# Side-chain substitutions in a minibinder against Marinomonas MarR

Target, the multiple antibiotic resistance protein MarR from Marinomonas: MTLNKQQINEQLFSSIGFLLGRTNHIKDRLLDQYLAQEEITSSQVKVLLILYFMGTQRSSDISKTLSVDGSAMTRMLDRLEKKQLIKRETDLEDRRSTLIQLTEEGRIVTDRAMPFIQTAIDHLVDCLSTQEQQNLQHCLSKIVSSFPSEKFVLSK

Starting binder, 63 residues: MLTETEQFRKDFREAAQKEGKKYQKRYDETGDPEYLIQGKELAEKLLALFLKGLKEVKKREAQ

This is the structural model for those sequences.
């Protein structure tokens, strides 16, 4: 069977890359939908999860971790602080740096939010059979494992 | 006086943060932002393990 030129171009140049980006966007929209009852967004929950599992962080390090520019990060942190989910302190070792910490309420909200993350993923893949979900996981895992984090770090 | 579930949450979070501090230390020492990415990847793996462990603890506590 011979693919015509248009079919080859569609397969080679956009389908996997576009679909990965589009699927991730849909995932975040579903997460926004489920997190609305906690009055937080998918972007905000990513910050909360980092603080929950990694502890206190500099705001600039969160920005780098999530690939969000500093002004967008500042606005996001302002909203989280207004909701009393985080608190800010000046870093005594670097006064130009701000330390971000979960509050007790932030921890509680994050605990409640975590099951919604699973629910959003379940909804995303509900259109797939069990075998298709296993195949997807296998293929994505294979890709991810071919780019281990150490591969991008030159020495340890 | 924590319930079994609350104790699991606390213990898991403390262990997770201890591991995460290693990546922060490596970033602070090297300036290489890839260590922050490795920390984020750790947090994502820990989320999955946490939800699995939490389900098991809640199941035992309900019995």
């Amino acid at each position: 069977m011979t693919l015509n030129k248009q079919q080859i171009n569609e397969q080679l140049f956009s389908s996997i890359g576009f679909l990965l980006g589009r699927t991730n966007h849909i995932k975040d929209r579903l997460l926004d939908q489920y997190l609305a009852q906690e009055e937080i967004t998918s972007s905000q929950v990513k910050v909360l999860l980092i603080l929950y599992f990694m502890g206190t962080q500099r705001s600039s390090d969160i920005s780098k971790t999530l690939s969000v520019d500093g002004s967008a990060m500042t606005r996001m942190l302002d909203r989280l602080e207004k909701k009393q989910l985080i608190k800010r302190e000046t870093d005594l070792e670097d006064r130009r740096s701000t330390l971000i910490q979960l509050t007790e309420e932030g921890r509680i909200v994050t605990d409640r939010a975590m099951p919604f993350i699973q629910t959003a993923i379940d909804h995303l893949v509900d259109c797939l059979s069990t075998q298709e979900q296993q195949n997807l996981q296998h293929c994505l895992s294979k890709i991810v494992s071919s780019f281990p984090s150490e591969k991008f770090v030159l020495s340890k | 006086m924590l319930t079994e579930t609350e104790q699991f949450r606390k213990d898991f979070r403390e262990a997770a943060q201890k591991e995460g501090k290693k990546y922060q230390k490596r970033y602070d020492e090297t300036g290489d932002p890839e260590y922050l990415i490795q920390g984020k990847e750790l947090a994502e793996k820990l989320l999955a393990l946490f939800l699995k462990g939490l389900k098991e603890v809640k199941k035992r506590e309900a019995q």

The site is a largely helical surface of MarR. Target Leu49, Phe53, Met54, Met114 and Ile117 form a nonpolar patch, flanked by a polar stretch from Gln57 to Thr65 and by Arg107 and Asp111. The binder meets it with two helices. All structures and binding outcomes here are computed, not measured. Each trial modifies the working design, the best one so far, and is compared with it.

Trial 1. Phe12→Met replaces a ring in the binder's first helix that rests against target Phe53. The variant's predicted hold on the target is looser. Met12 finds no steady partner, suggesting that a flexible chain is a poor stand-in for an aromatic ring here. Phe12 stays.

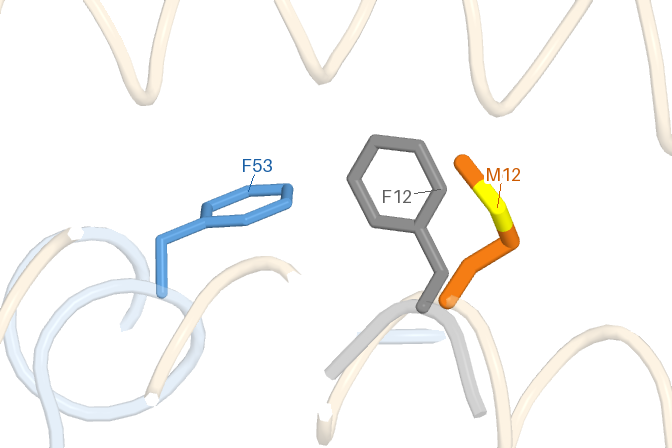
Phe12→Met beside target Phe53, with the old side chain in gray, the new one in orange and target residues in blue. Dashes in these pictures mark polar contacts in a single prediction; a bond that most other predictions lack is treated as absent in the text.

Trial 2. Arg9→Leu removes a first-helix residue that forms a salt bridge with target Asp111. The substitution leaves a weaker predicted binder and is discarded. Leu9 still touches Asp111 and makes a backbone hydrogen bond to target Tyr52, but the binder shifts position. Losing the charge pair probably loosens this end of the interface.

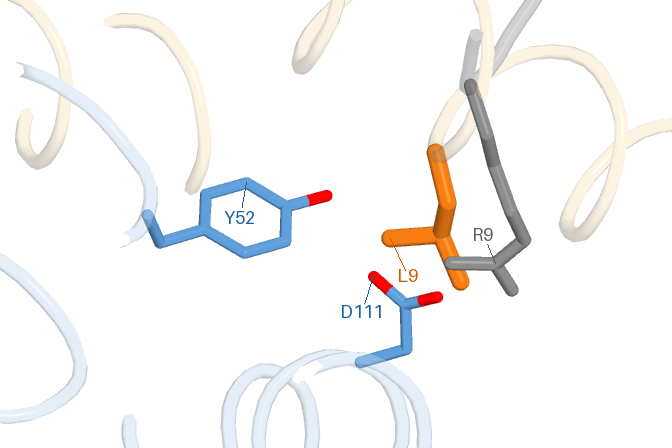
Arg9→Leu with target Tyr52 and Asp111.

Trial 3. Gln24→Arg alters a first-helix residue that hydrogen-bonds to target Gln57 and Asp61. The modelled interaction suffers, so Gln24 remains. Arg24 gains a salt bridge to Asp61 but loses the Gln57 bond and lies against the like charge of target Arg58. A neutral amide seems better suited to a surface carrying both charges.

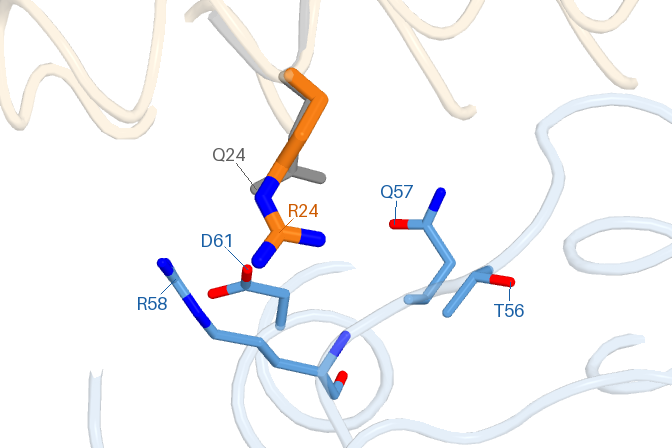
Gln24→Arg with target Thr56, Gln57, Arg58 and Asp61.

Trial 4. Glu34→Arg and Leu42→Ile both lie in the second helix, where Glu34 touches target Phe152 and Val153 and Leu42 touches target Met54. The model expects binding to fall, and neither is kept. Arg34 retains only Phe152 and Ile42 has no steady contact, although binder Tyr23 now reaches target Leu154. Either loss of packing could be responsible.

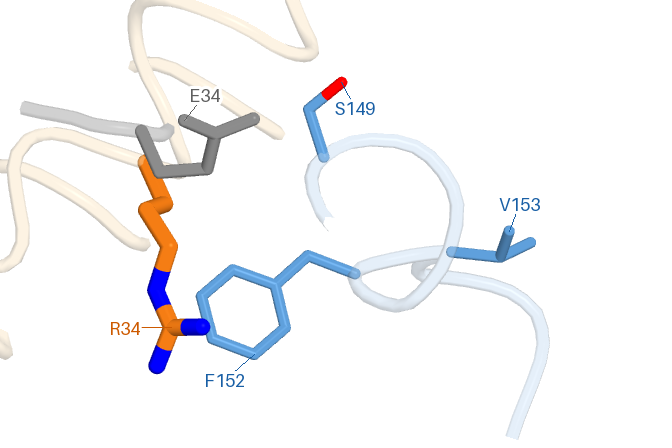
Glu34→Arg with target Ser149, Phe152 and Val153.

Trial 5. Gly20→Val adds a branched side chain where the first helix just grazes target Met54. The predicted hold is far looser, and Gly20 stays. The model can no longer place the binder with confidence. A likely explanation is that the helix passes too close to the target to leave room for valine.

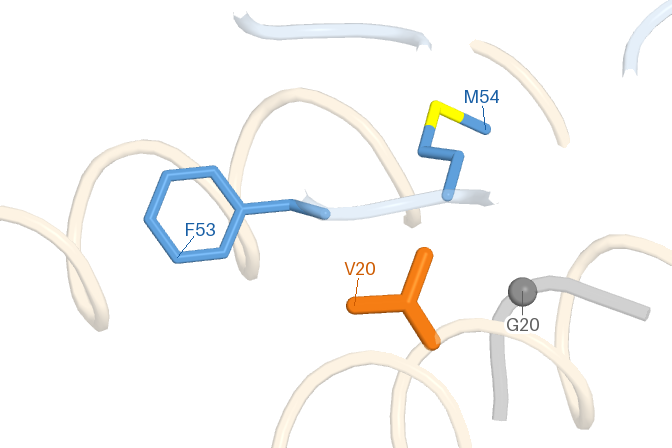
Gly20→Val with target Phe53 and Met54.

Trial 6. Ala43→Val enlarges a second-helix residue that contacts target Met54. The result is a much stronger predicted binder, which becomes the working design. Val43 reaches target Leu49, Ile50 and Phe53 as well as Met54, while binder Leu42 loses its Met54 contact. The added methyl groups appear to fill a nonpolar hollow that alanine leaves partly empty.

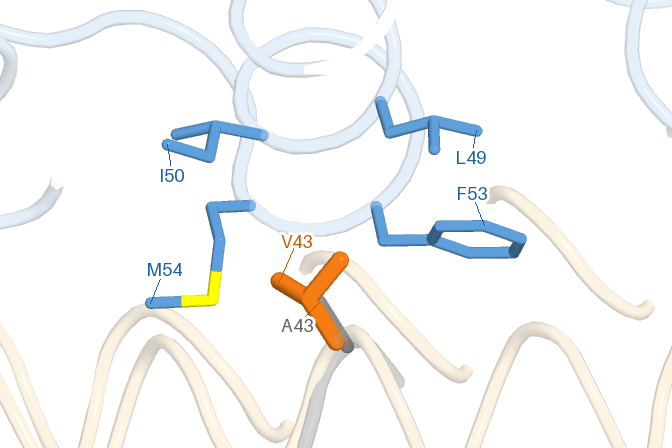
Ala43→Val with target Leu49, Ile50, Phe53 and Met54.

Trial 7. Ala15→Glu puts a charge at a first-helix position with no steady target contact. The modelled interaction is essentially unaffected, and the working design keeps Ala15. Glu15 also finds no partner, so the charge probably sits harmlessly in solvent.

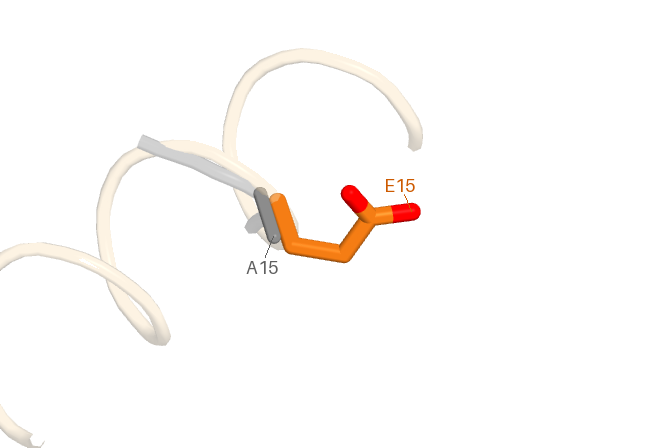
Ala15→Glu, with no target residue near enough to be drawn.

Trial 8. Tyr35→Asn shrinks a second-helix residue that only brushes target Val153. Binding is expected to fall, and the substitution is dropped. Asn35 has no steady target contact. So small a loss hardly explains the result; asparagine's poor helix-forming tendency may contribute.

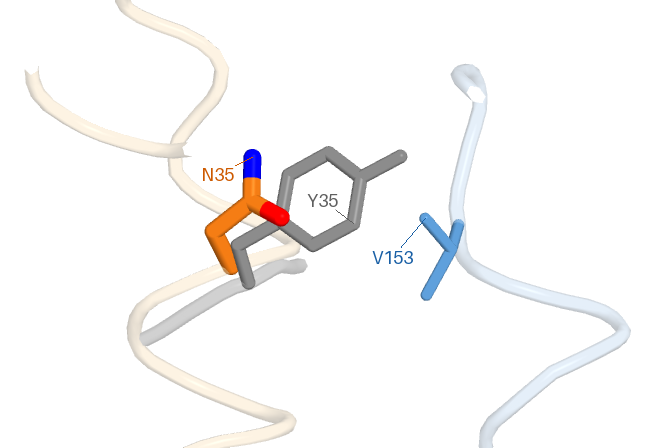
Tyr35→Asn with target Val153.

Trial 9. Gly39→Glu and Glu41→Asp change the second helix, where Gly39 lies at the edge of target Met54 and Glu41 hydrogen-bonds to target Ser149. The predicted hold is looser, and both are set aside. Glu39 leans on Met54, the shorter Asp41 loses Ser149 as binder Glu34 takes up that bond, and Val43 loses target Phe53. A charge beside the nonpolar patch may be unfavorable, but the two effects cannot be separated.

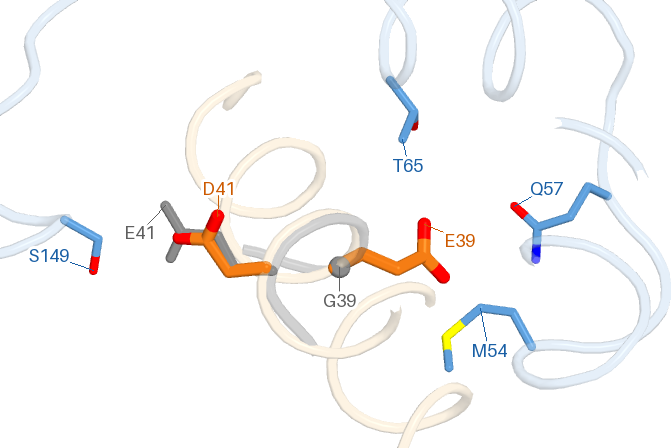
Gly39→Glu and Glu41→Asp with target Met54, Gln57, Thr65 and Ser149.

Trial 10. Phe12→Tyr and Tyr27→Leu alter first-helix aromatics: Phe12 contacts target Phe53, while Tyr27 lies against target Asp61 and hydrogen-bonds to Lys64. The pair leaves a much weaker predicted binder and is not carried forward. Tyr12 keeps the Phe53 contact, whereas Leu27 only skims target Arg58 and Asp61 and cannot bond to Lys64. This points to position 27, though a cost from the new hydroxyl at 12 is not excluded.

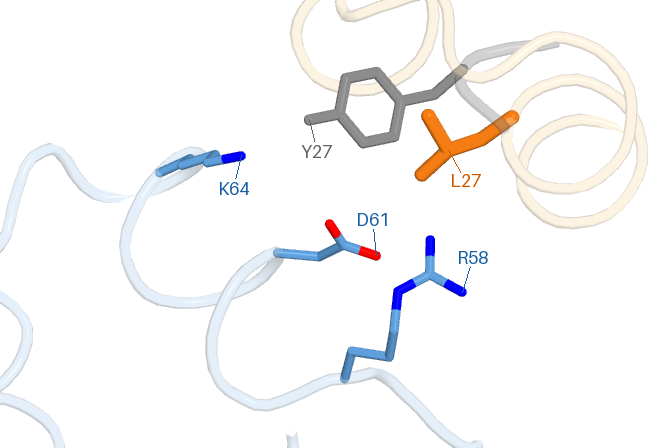
Tyr27→Leu with target Arg58, Asp61 and Lys64.

Trial 11. Ala16→Ser and Lys21→Gln also fall in the first helix, where Ala16 sits against target Phe53 and Lys21 has no steady contact. The modelled interaction benefits, and both enter the working design. Ser16 preserves the Phe53 contact, Gln21 hydrogen-bonds to the backbone of target Met54 and Thr56, and binder Glu34 gains a bond to target Ser149. The new backbone bonds are a plausible cause, although neither substitution is tested alone.

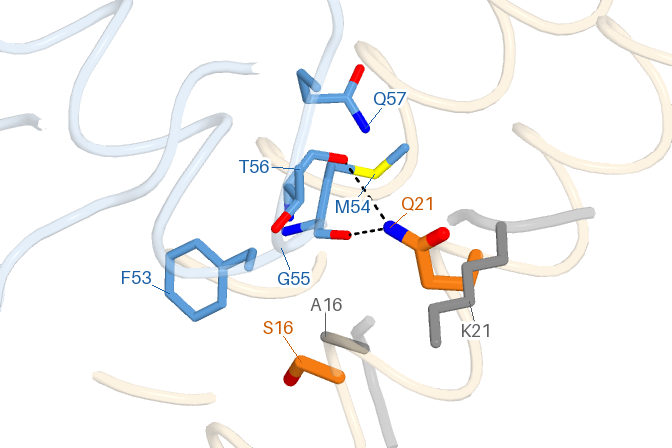
Lys21→Gln and Ala16→Ser with target Phe53, Met54, Gly55, Thr56 and Gln57.

Trial 12. Ser16→Arg lengthens the residue facing target Phe53, and Leu36→Ala trims a second-helix residue lying against target Asp61 and Lys64. The model expects binding to fall sharply, so the working design stands. No reliable arrangement of the complex emerges. Arginine may be too large for position 16, alanine may leave a gap at 36, or both.

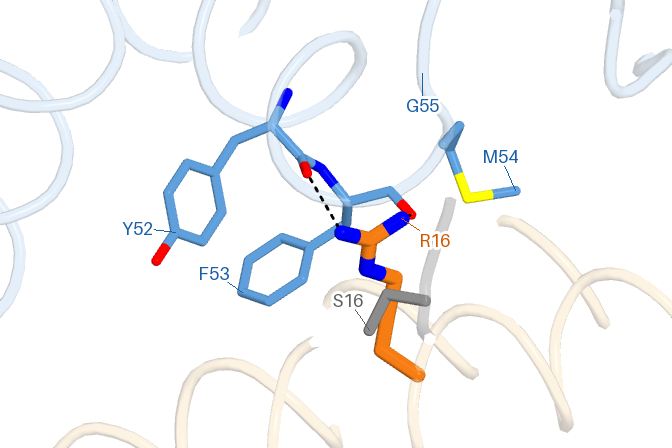
Ser16→Arg with target Tyr52, Phe53, Met54 and Gly55.

Trial 13. Phe8→Trp, in the first helix, and Ile37→Arg, in the second, replace residues with no steady target contact in the working design. The predicted hold is firmer, and both are adopted. Trp8 remains out of steady contact and Arg37 only grazes target Ser149. These contacts do not explain the gain, and neither substitution can be credited separately.

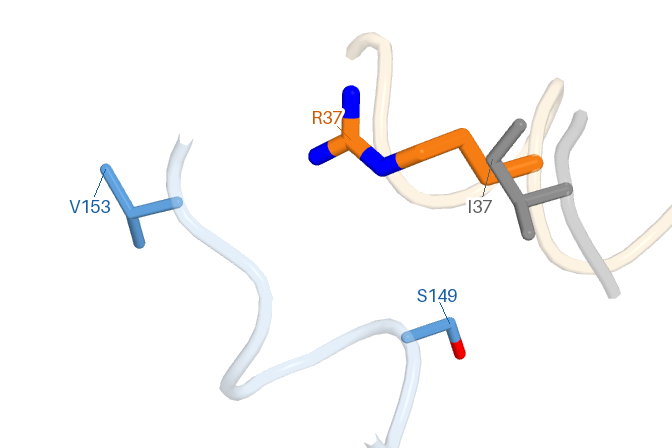
Ile37→Arg with target Ser149 and Val153.

Trial 14. Ser16→Ile places a branched side chain at the Phe53 contact, and Glu34→His replaces a residue that now only brushes target Ser149. Together they leave a far weaker predicted binder, and both are discarded. The binder's placement becomes uncertain. Crowding at position 16 would fit trial 12 as well, but His34 may share the blame.

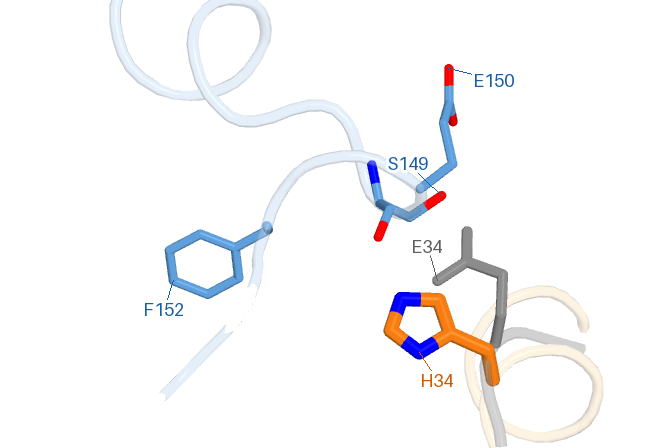
Glu34→His, with the variant laid onto the earlier design's pose, beside target Ser149, Glu150 and Phe152.

Trial 15. Tyr23→Glu replaces a first-helix ring in marginal contact with target Met54. The modelled interaction suffers badly, and Tyr23 is retained. Glu23 has no steady partner. Despite some new contacts elsewhere, binder Tyr27 loses its bond to target Lys64 and Val43 loses target Phe53. The ring may therefore brace the helices that present these residues.

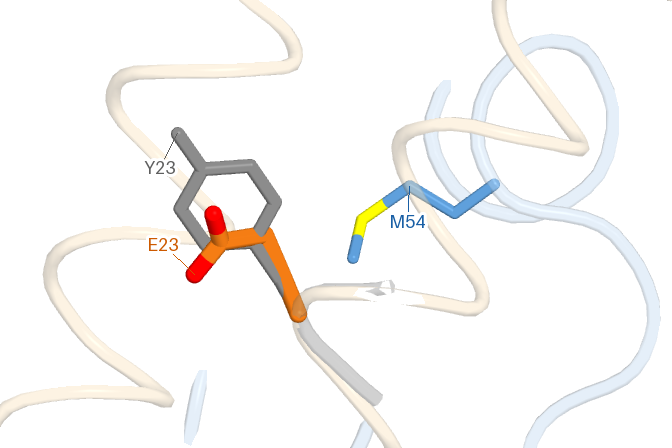
Tyr23→Glu with target Met54.

Trial 16. Leu36→His alters the contact with target Asp61 and Lys64, and Val43→Glu alters the contact with target Leu49, Phe53 and Met54. Binding is expected to fall steeply, and neither is kept. The model finds no convincing way to seat the binder. Burying a carboxylate in the nonpolar hollow is a likely cause, though His36 may add to it.

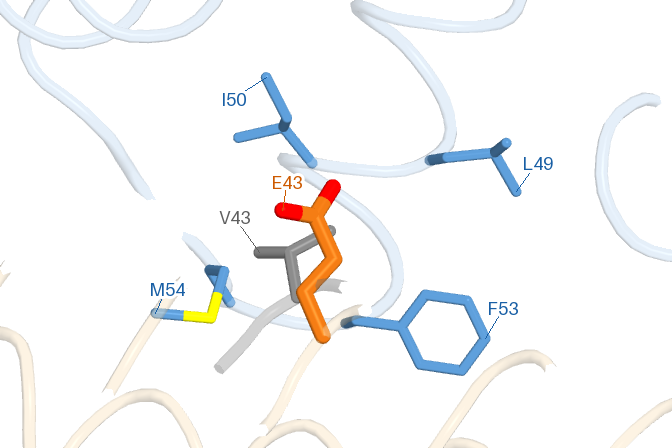
Val43→Glu with target Leu49, Ile50, Phe53 and Met54.

Trial 17. Glu34→Pro changes a residue near the start of the second helix that lightly touches target Ser149. The predicted hold is much looser, so Glu34 stays. Pro34 has no steady contact, and binder Arg9, Gln24 and Val43 lose target Asp111, Gln57 and Phe53, respectively. Such scattered losses suggest that a rigid proline, directly after binder Pro33, disturbs how the helices sit.

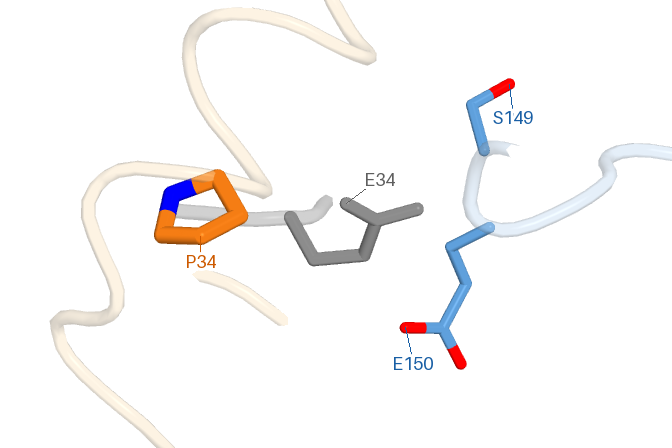
Glu34→Pro with target Ser149 and Glu150.

The best design overall comes from trial 13 and carries Phe8→Trp, Ala16→Ser, Lys21→Gln, Ile37→Arg and Ala43→Val. Its interface is modelled with confidence, and its predicted binding is far better than that of the starting design.

Final binder: MLTETEQWRKDFREASQKEGQKYQKRYDETGDPEYLRQGKELVEKLLALFLKGLKEVKKREAQ

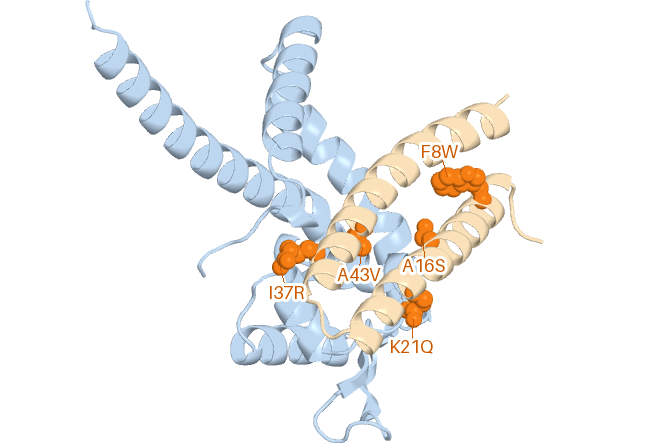
The final complex, with the target in pale blue, the binder in pale orange and side chains that differ from the start as orange spheres.

The predictions favor close nonpolar packing around target Phe53. Valine at binder position 43 gives the clearest gain, and phenylalanine is preferred to methionine at 12. Binder Leu46, Leu47, Phe50 and Leu51, which are not varied, extend this packing toward target Met114 and Ile117. Where the first helix runs close to the target, small residues are favored: glycine at 20 and, on evidence from paired substitutions only, serine or alanine at 16.

Around this core, the predictions favor matched polar groups. Binder Gln17 and Gln21 bond to the target backbone, Gln24 to target Gln57 and Asp61, and Tyr27 to target Lys64. Binder Asp28 pairs with target Arg58, Arg9 faces target Asp111, and Leu36 lies against target Asp61 and Lys64. Tyr23, Glu34 and Tyr35 are worth keeping in the binder despite their slight contacts. The predictions argue against bulk at 20, arginine at 24 and proline at 34, and, less directly, against bulk at 16 and negative charge at 39 or 43.